The target is a YCII-related domain-containing protein from Bacteroidota.

Target sequence: MKAVVFYEHADAPMEKFMEVFPKHEIFEADFIKSGKVLGSGAFSNPGEGVMAIFVNKEAAEEFVKGDPFVLAGLVAKVTVREWDDELM

Starting minibinder sequence: MSERERERYREDLEYLRREAEELLELAEELRRALEEGGRGEAPLEEVEEVLSAIRGVRFFLRADYGAENFPELFEVLREARERVRRRLR

Here is the predicted structure of the unmutated complex.
Amino acid sequence: MKAVVFYEHADAPMEKFMEVFPKHEIFEADFIKSGKVLGSGAFSNPGEGVMAIFVNKEAAEEFVKGDPFVLAGLVAKVTVREWDDELM
Amino acid sequence: MSERERERYREDLEYLRREAEELLELAEELRRALEEGGRGEAPLEEVEEVLSAIRGVRFFLRADYGAENFPELFEVLREARERVRRRLR
Repeated sequence: MKAVVFYEHADAPMEKFMEVFPKHEIFEADFIKSGKVLGSGAFSNPGEGVMAIFVNKEAAEEFVKGDPFVLAGLVAKVTVREWDDELM
Repeated sequence: MSERERERYREDLEYLRREAEELLELAEELRRALEEGGRGEAPLEEVEEVLSAIRGVRFFLRADYGAENFPELFEVLREARERVRRRLR
């Protein structure tokens, strides 16, 4: 069963997010290479946030625990949901 | 926010996204040229930093951190463009 992660960002200066972004990107690339993440991105409408799709809940929880954004305190809320993708 | 303010926000957002995508393409072309030309690892490291900065702007534009951050995002793109242009000789 796939898992979906949603982030809500913290009230922090944009400079902090931009400073951490390269570390987040490297971290995410490892998950992409290992096949653990299936999709990642922002919703089309402003303010609807970002989400990522993982092969399973274990991968999603591993990502959240190690994400440089989370470790730096830049994510105020994380939601993890298991998702039964009935098409794939 | 008024109807007119929402329209300006959307226009500025689209402009920034377009600028980021165009600059990303230029920086990727520069990276390829440096790889083929054998110019050394130091120029490639700088280009990789520029690429990461541009991708960061694209990410935060989509995440909607609000219009109050647009001046900073413009500055990031301006600096990235200058770094790319210095290497396109």

Every structure and every shift in binding described here comes from prediction, not from measurement.

What happens when the binder takes L26D in helix 1 and E82D in helix 3?

Result: Predicted binding is essentially unchanged. Neither position makes steady contact with the target, before or after. The starting sequence remains the best design so far, and each mutant builds on it until one ranks higher.

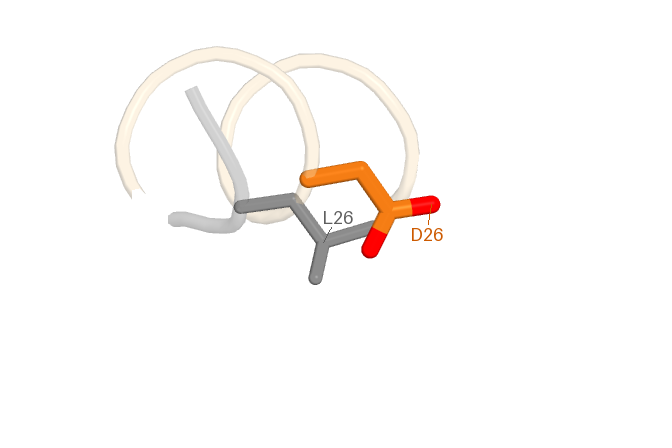
The binder's L26D site, with no target residue near enough to draw; close-ups show old side chains in gray, new ones in orange and target residues in blue. In every panel, a dashed line is a polar contact in that particular model; the text follows the consensus of the predictions, so the two can differ.

How does the binder fare with S52Y and G56M, both in helix 2?

Result: The mutant ranks lower. Binder Ser52 originally hydrogen-bonds to target Glu25, while Gly56 grazes target Met18 and Phe21. The mutant cannot be placed reliably on the target, perhaps because two much larger side chains crowd a closely fitting stretch of helix.

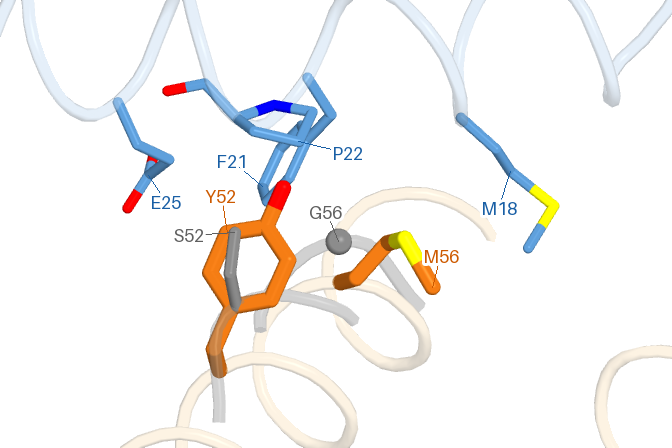
S52Y and G56M beside target Met18, Phe21, Pro22 and Glu25.

What about S52W with its helix 2 neighbor A53M?

Result: This is a predicted loss. Tryptophan removes the serine hydroxyl that bonds to target Glu25, and methionine replaces an alanine just within reach of target Met18. Excess bulk is plausible, but the modelled complex is too uncertain to confirm it.

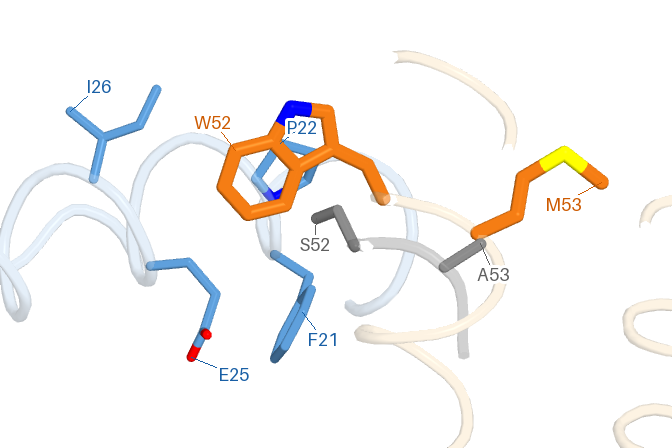
S52W and A53M with target Phe21, Pro22, Glu25 and Ile26.

What do A53V and F60D do in helix 2?

Result: They are predicted to weaken binding, and no dependable binding arrangement emerges. Binder Ala53 only brushes the target, whereas Phe60 rests against target Met14, Phe17 and Met18. A charged aspartate probably suits that greasy patch poorly, though the valine could also contribute.

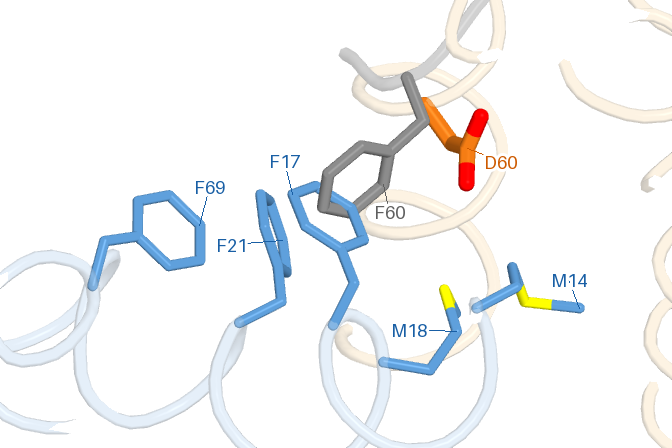
F60D among target Met14, Phe17, Met18, Phe21 and Phe69.

How does the helix 2 pair A53S and Y65F compare?

Result: It ranks about level and is not kept. Serine skims target Met18 as alanine does. Binder Phe65 retains the tyrosine's contacts with target His9 and Phe17 and adds Met14. Possibly offsetting this, binder Tyr9 and Phe59 lose target Pro46 and Phe69 respectively, and binder Asp64 loses its hydrogen bond to the backbone of target Gly47.

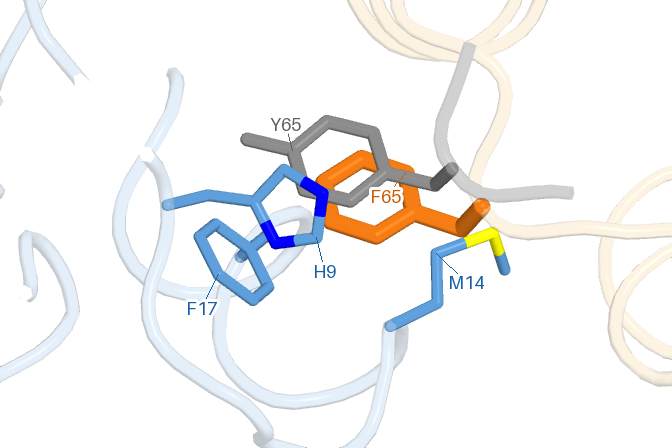
Y65F next to target His9, Met14 and Phe17.

What follows from S52D in helix 2 and L73Y in helix 3?

Result: The mutant is inferior by the score, and its position on the target is uncertain. Aspartate puts a negative charge where serine bonds to target Glu25, so repulsion may contribute. Binder Leu73 has no stable target contact, but replacing it could affect the binder's own packing.

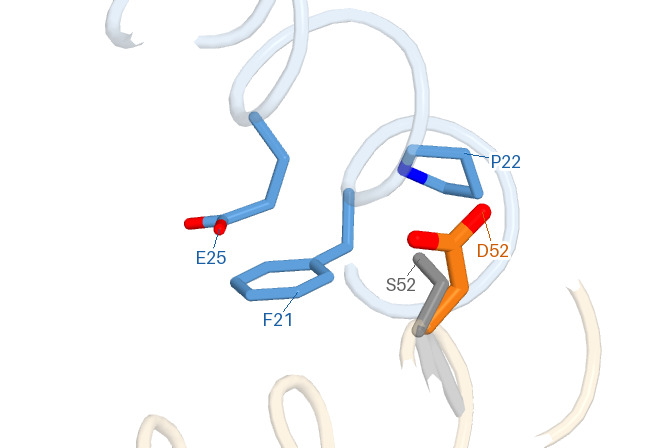
S52D near target Phe21, Pro22 and Glu25.

What if helix 2 carries D64E and Y65R?

Result: There is no clear predicted gain or loss, so both are left behind. Binder Asp64 lies against target Pro46 and Gly47 and hydrogen-bonds to the latter, while Glu64 offers only a backbone-to-backbone bond to Gly47. Arg65 trades the tyrosine's contacts with target His9 and Phe17 for Gly47. Binder Phe59 picks up target Phe17, which may compensate.

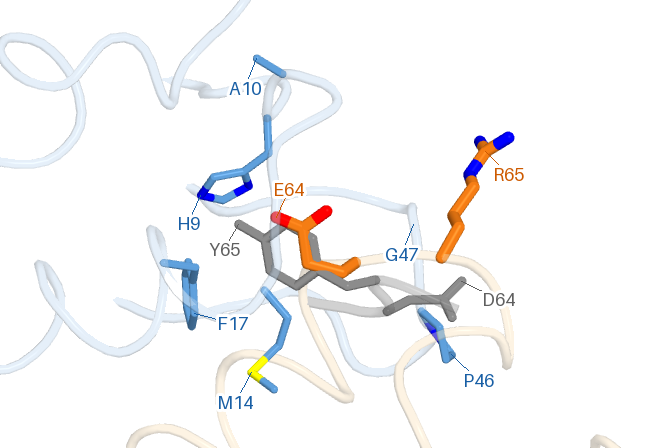
D64E and Y65R with target His9, Ala10, Met14, Phe17, Pro46 and Gly47.

Where does a mutant with V57M and F59I in helix 2 rank?

Result: It ranks lower, with no trustworthy model of the complex. Binder Val57 lightly touches target Met18, while Phe59 nestles against target Phe21, Val50 and Phe69. Isoleucine is also hydrophobic, but may lack the ring's reach and flat face. Its effect cannot be separated from the methionine's.

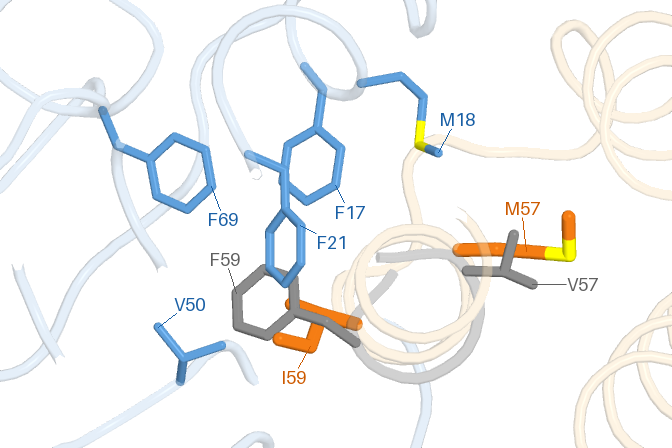
F59I and V57M amid target Phe17, Met18, Phe21, Val50 and Phe69.

What is the effect of A20G in helix 1 with R58I in helix 2?

Result: Predicted binding is reduced. Neither original residue steadily touches the target, and the mutant's placement is unresolved, so contacts do not explain the loss. Glycine's tendency to loosen helices is one possibility.

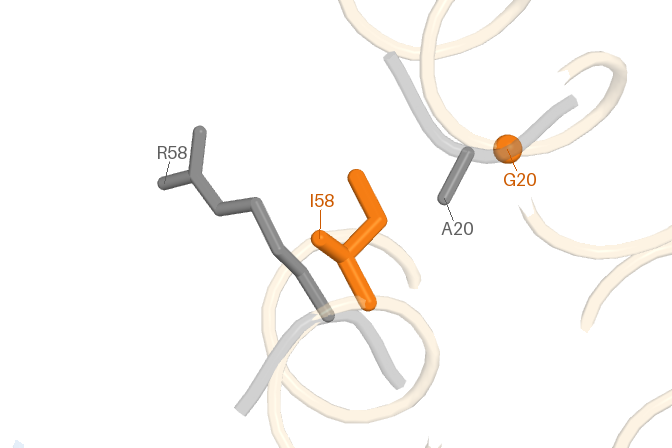
A20G and R58I, with no target residue close enough to appear.

How do Y9F in helix 1 and L73H in helix 3 perform?

Result: They bring a predicted loss. Binder Tyr9 originally leans on target Pro46, and Leu73 has no lasting target partner. The new contacts are too uncertain to read, so either the missing hydroxyl or the more polar histidine could be responsible.

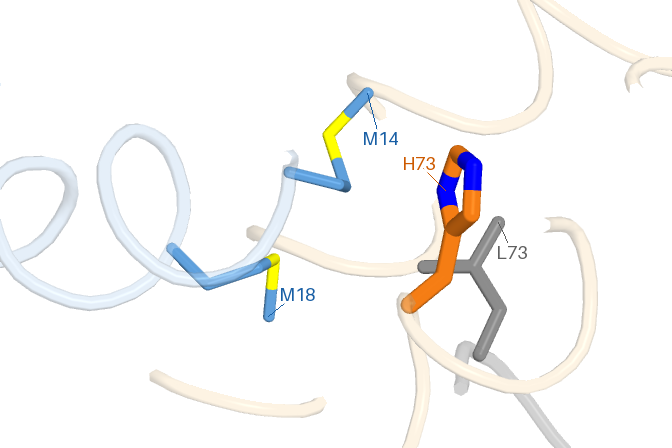
L73H alongside target Met14 and Met18.

What comes of Y9R in helix 1 combined with V50F in helix 2?

Result: The combination ranks lower and yields no reliable complex. Arginine removes the ring that meets target Pro46. The binder's Val50 makes no steady target contact, so any harm from the bulkier phenylalanine may be indirect, through the packing of the helices.

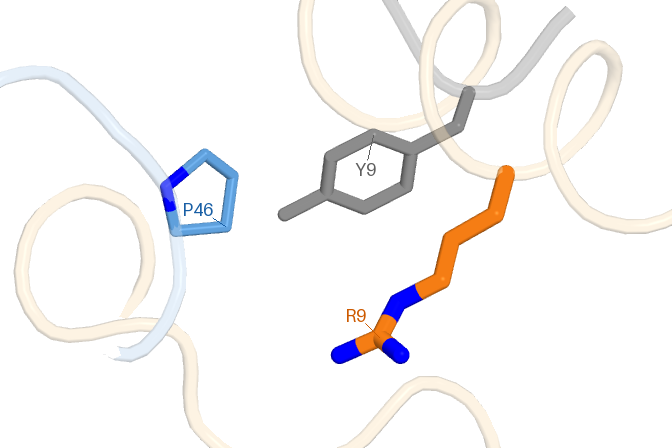
Y9R beside target Pro46.

And S52K together with Y65F, both in helix 2?

Result: These are predicted to weaken binding. Lysine might in principle pair with target Glu25, the serine's partner, but no convincing arrangement appears. Y65F, at the site facing target His9 and Phe17, is tolerated alongside A53S, which casts suspicion on the lysine without isolating it.

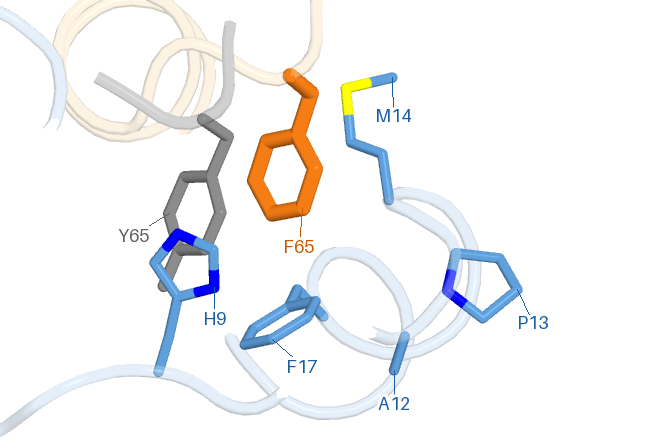
Y65F with target His9, Ala12, Pro13, Met14 and Phe17.

What comes of Y9R combined with E19L, both in helix 1?

Result: This is a large predicted gain, and the mutant becomes the best design so far. Binder Arg9 gives up the tyrosine's contact with target Pro46, while Leu19 settles against target Met18, where the glutamate has no steady contact. The binder shifts on the target: its Arg8 meets target Pro13, and its Asp12 touches target Met14 and hydrogen-bonds to that residue's backbone. In exchange, binder Phe59 loses target Phe69, and binder Asp64 loses its hold on target Pro46 and Gly47.

Leucine suits a nonpolar methionine and may help draw helix 1 onto the target. The loss with Y9R and V50F is consistent with that reading, but neither change is tested alone.

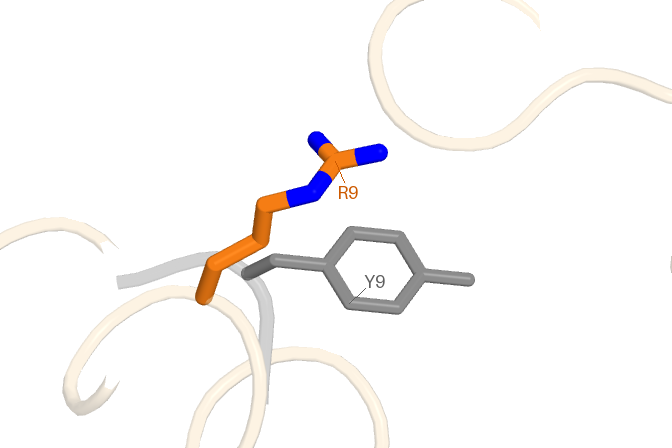
Y9R, with the old binder laid onto the new pose and no target residue near enough to draw.

With Arg9 and Leu19 in place, what do D12N in helix 1 and D64N in helix 2 do?

Result: Predicted binding is improved, and both changes join the best design so far, the basis for what follows. Binder Asn12 keeps the aspartate's interactions with target Met14, adds a hydrogen bond to the backbone of target Ala12, and lies against Pro13. Binder Asn64 hydrogen-bonds to target His9, which Asp64 only grazes. An amide can donate as well as accept hydrogen bonds, which may explain the better fit. The gain comes despite binder Glu5 now sitting near the similarly charged target Asp11.

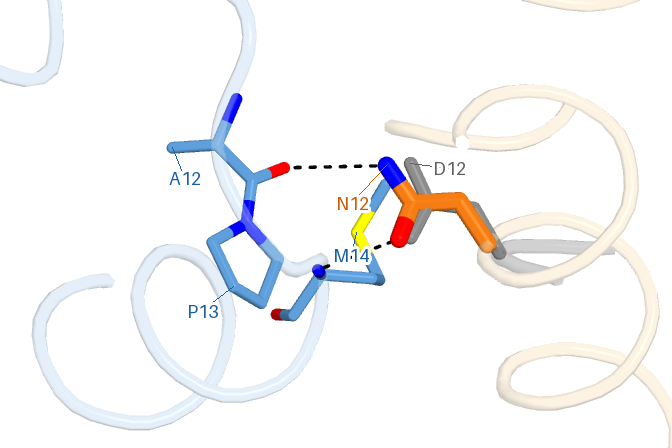
D12N against target Ala12, Pro13 and Met14.

How does the design respond to R55M and A63L in helix 2?

Result: It ranks far lower. Binder Met55 still touches target Phe21 but cannot form the arginine's salt bridge with target Glu25. Leu63 keeps the alanine's backbone bond to target Gly47 and adds contacts with His9 and Gly49, while binder Asn12 loses target Ala12 and Pro13. The added nonpolar contact apparently does not repay these losses.

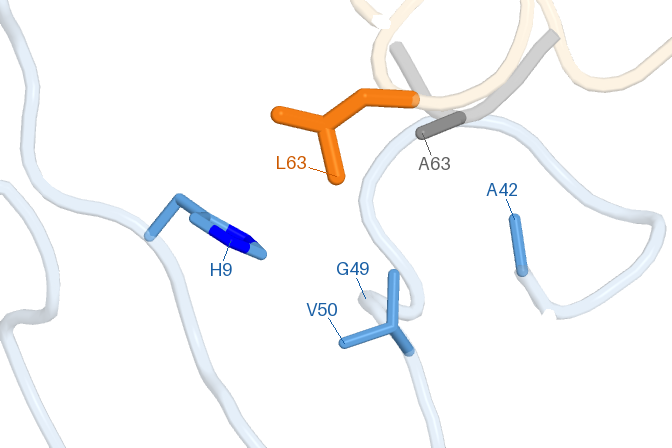
A63L among target His9, Ala42, Gly49 and Val50.

What about Y15F in helix 1 with R62N in helix 2?

Result: Predicted binding stays about the same, and neither change is adopted. Binder Phe15 covers target Met14, Glu15 and Met18 just as tyrosine does, suggesting that the ring matters more than the hydroxyl. Binder Arg62 has no steady partner in this arrangement, and asparagine merely skims target Pro46.

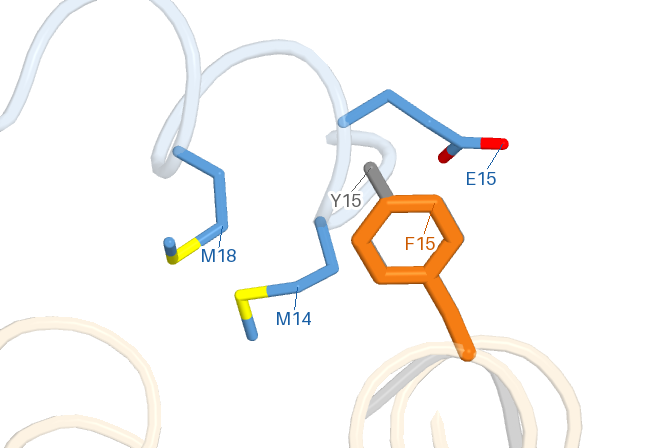
Y15F facing target Met14, Glu15 and Met18.

What happens with E5L in helix 1 and Y65I in helix 2?

Result: The mutant is far inferior by the score. Leucine removes the like-charge pairing with target Asp11, and isoleucine, like the tyrosine it replaces, hardly touches target Pro46. Binder Asn12 loses its contact with target Pro13, but the contacts do not account for so large a drop.

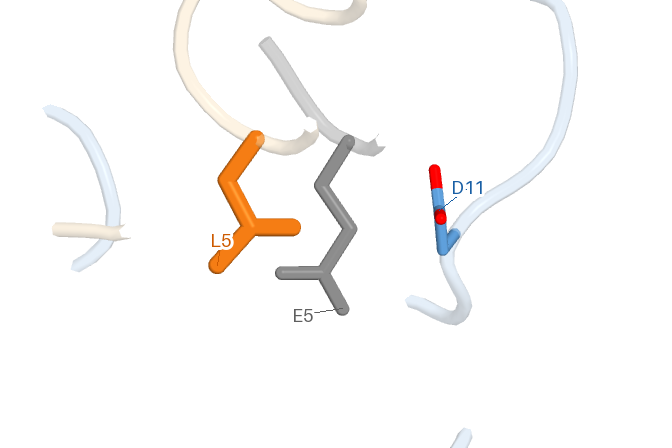
E5L near target Asp11.

How do A53I and A63G in helix 2 compare with the best design so far?

Result: They give a large predicted loss. Position 53 remains at the fringe of target Met18, while Gly63 loses the alanine's backbone hydrogen bond to target Gly47. The binder shifts, bringing its Asn64 to target Pro46 and its Tyr65 to target His9, but its Arg8 loses both a salt bridge with target Asp11 and contact with Ala12. Glycine's flexibility may unsettle this part of the helix, although isoleucine's bulk could also play a part.

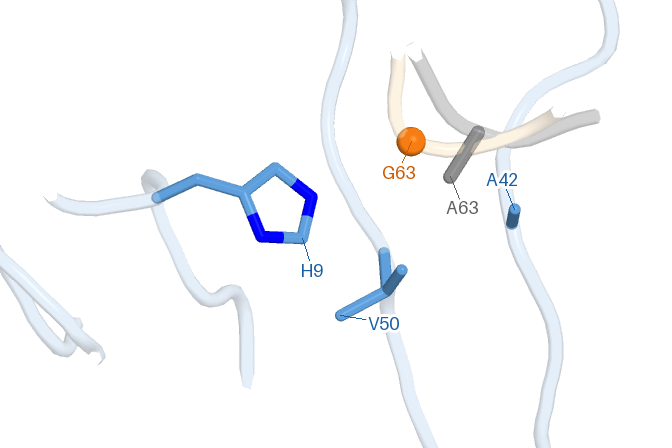
A63G with target His9, Ala42 and Val50.

What is the effect of F60Y and R62L in helix 2?

Result: Predicted binding is sharply reduced, and the changes are dropped. Binder Phe60 sits among target His9, Met14, Phe17, Met18, Phe21 and Phe69, whereas tyrosine retains only Met14 and Phe17. Its hydroxyl may fit this largely nonpolar pocket poorly. Leu62 gains contacts with target Ala42 and Ser44 and a backbone bond to Gly47. The binder moves, giving its Phe59 and Ala63 new contacts but pulling its Arg8 off target Asp11 and Ala12. Either change could drive the shift.

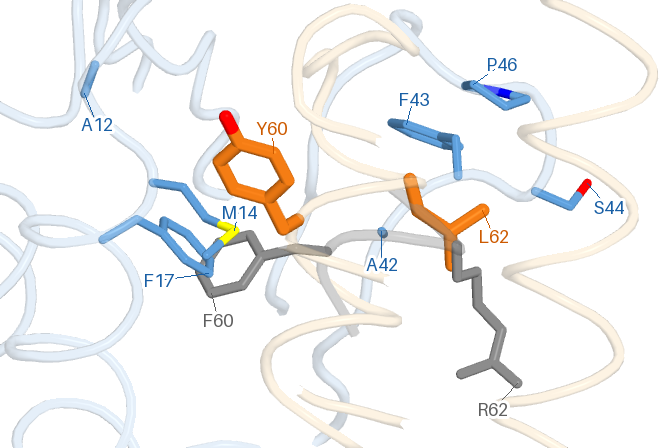
F60Y and R62L with target Ala12, Met14, Phe17, Ala42, Phe43, Ser44 and Pro46.

The best design overall carries Y9R, D12N, E19L and D64N. It ranks far higher than the start, and its interface is predicted with confidence.

Final sequence: MSERERERRRENLEYLRRLAEELLELAEELRRALEEGGRGEAPLEEVEEVLSAIRGVRFFLRANYGAENFPELFEVLREARERVRRRLR

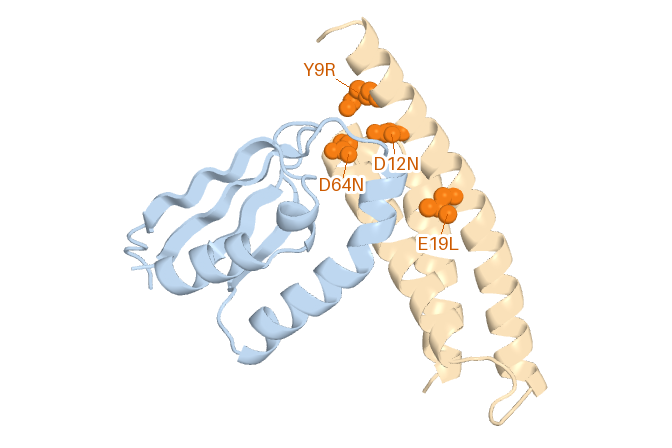
The whole final complex, with the target pale blue, the binder pale orange and side chains that differ from the start as orange spheres.

What does this target want from a binder?

The predictions favor two helices covering the hydrophobic patch around target Met14, Phe17, Met18 and Phe21. Binder helix 2 supplies Phe60 at the center, Phe59 against target Phe21 and Val50, and the compact Val57 against target Met18. Helix 1 adds an aromatic ring at position 15, either tyrosine or phenylalanine, with Leu16 on target Met14 and Leu19 on target Met18.

Around that core, they favor well-matched polar groups. Binder Ser52 and Arg55 engage target Glu25, and binder Arg8 pairs with target Asp11. Neutral amides suit binder positions 12 and 64, bonding respectively to the target backbone at Ala12 and Met14 and to target His9. Binder Ala63 contributes a backbone bond to target Gly47.

Because every change comes paired with another, the warnings are inferences. The predictions disfavor mutants with bulky or charged residues at binder position 52, replacements for Arg55 or Phe59, polar groups at 60, or glycine or leucine at 63. Extra contacts on helix 2 appear to be a poor trade when they loosen helix 1 from the target loop running from Asp11 to Pro13.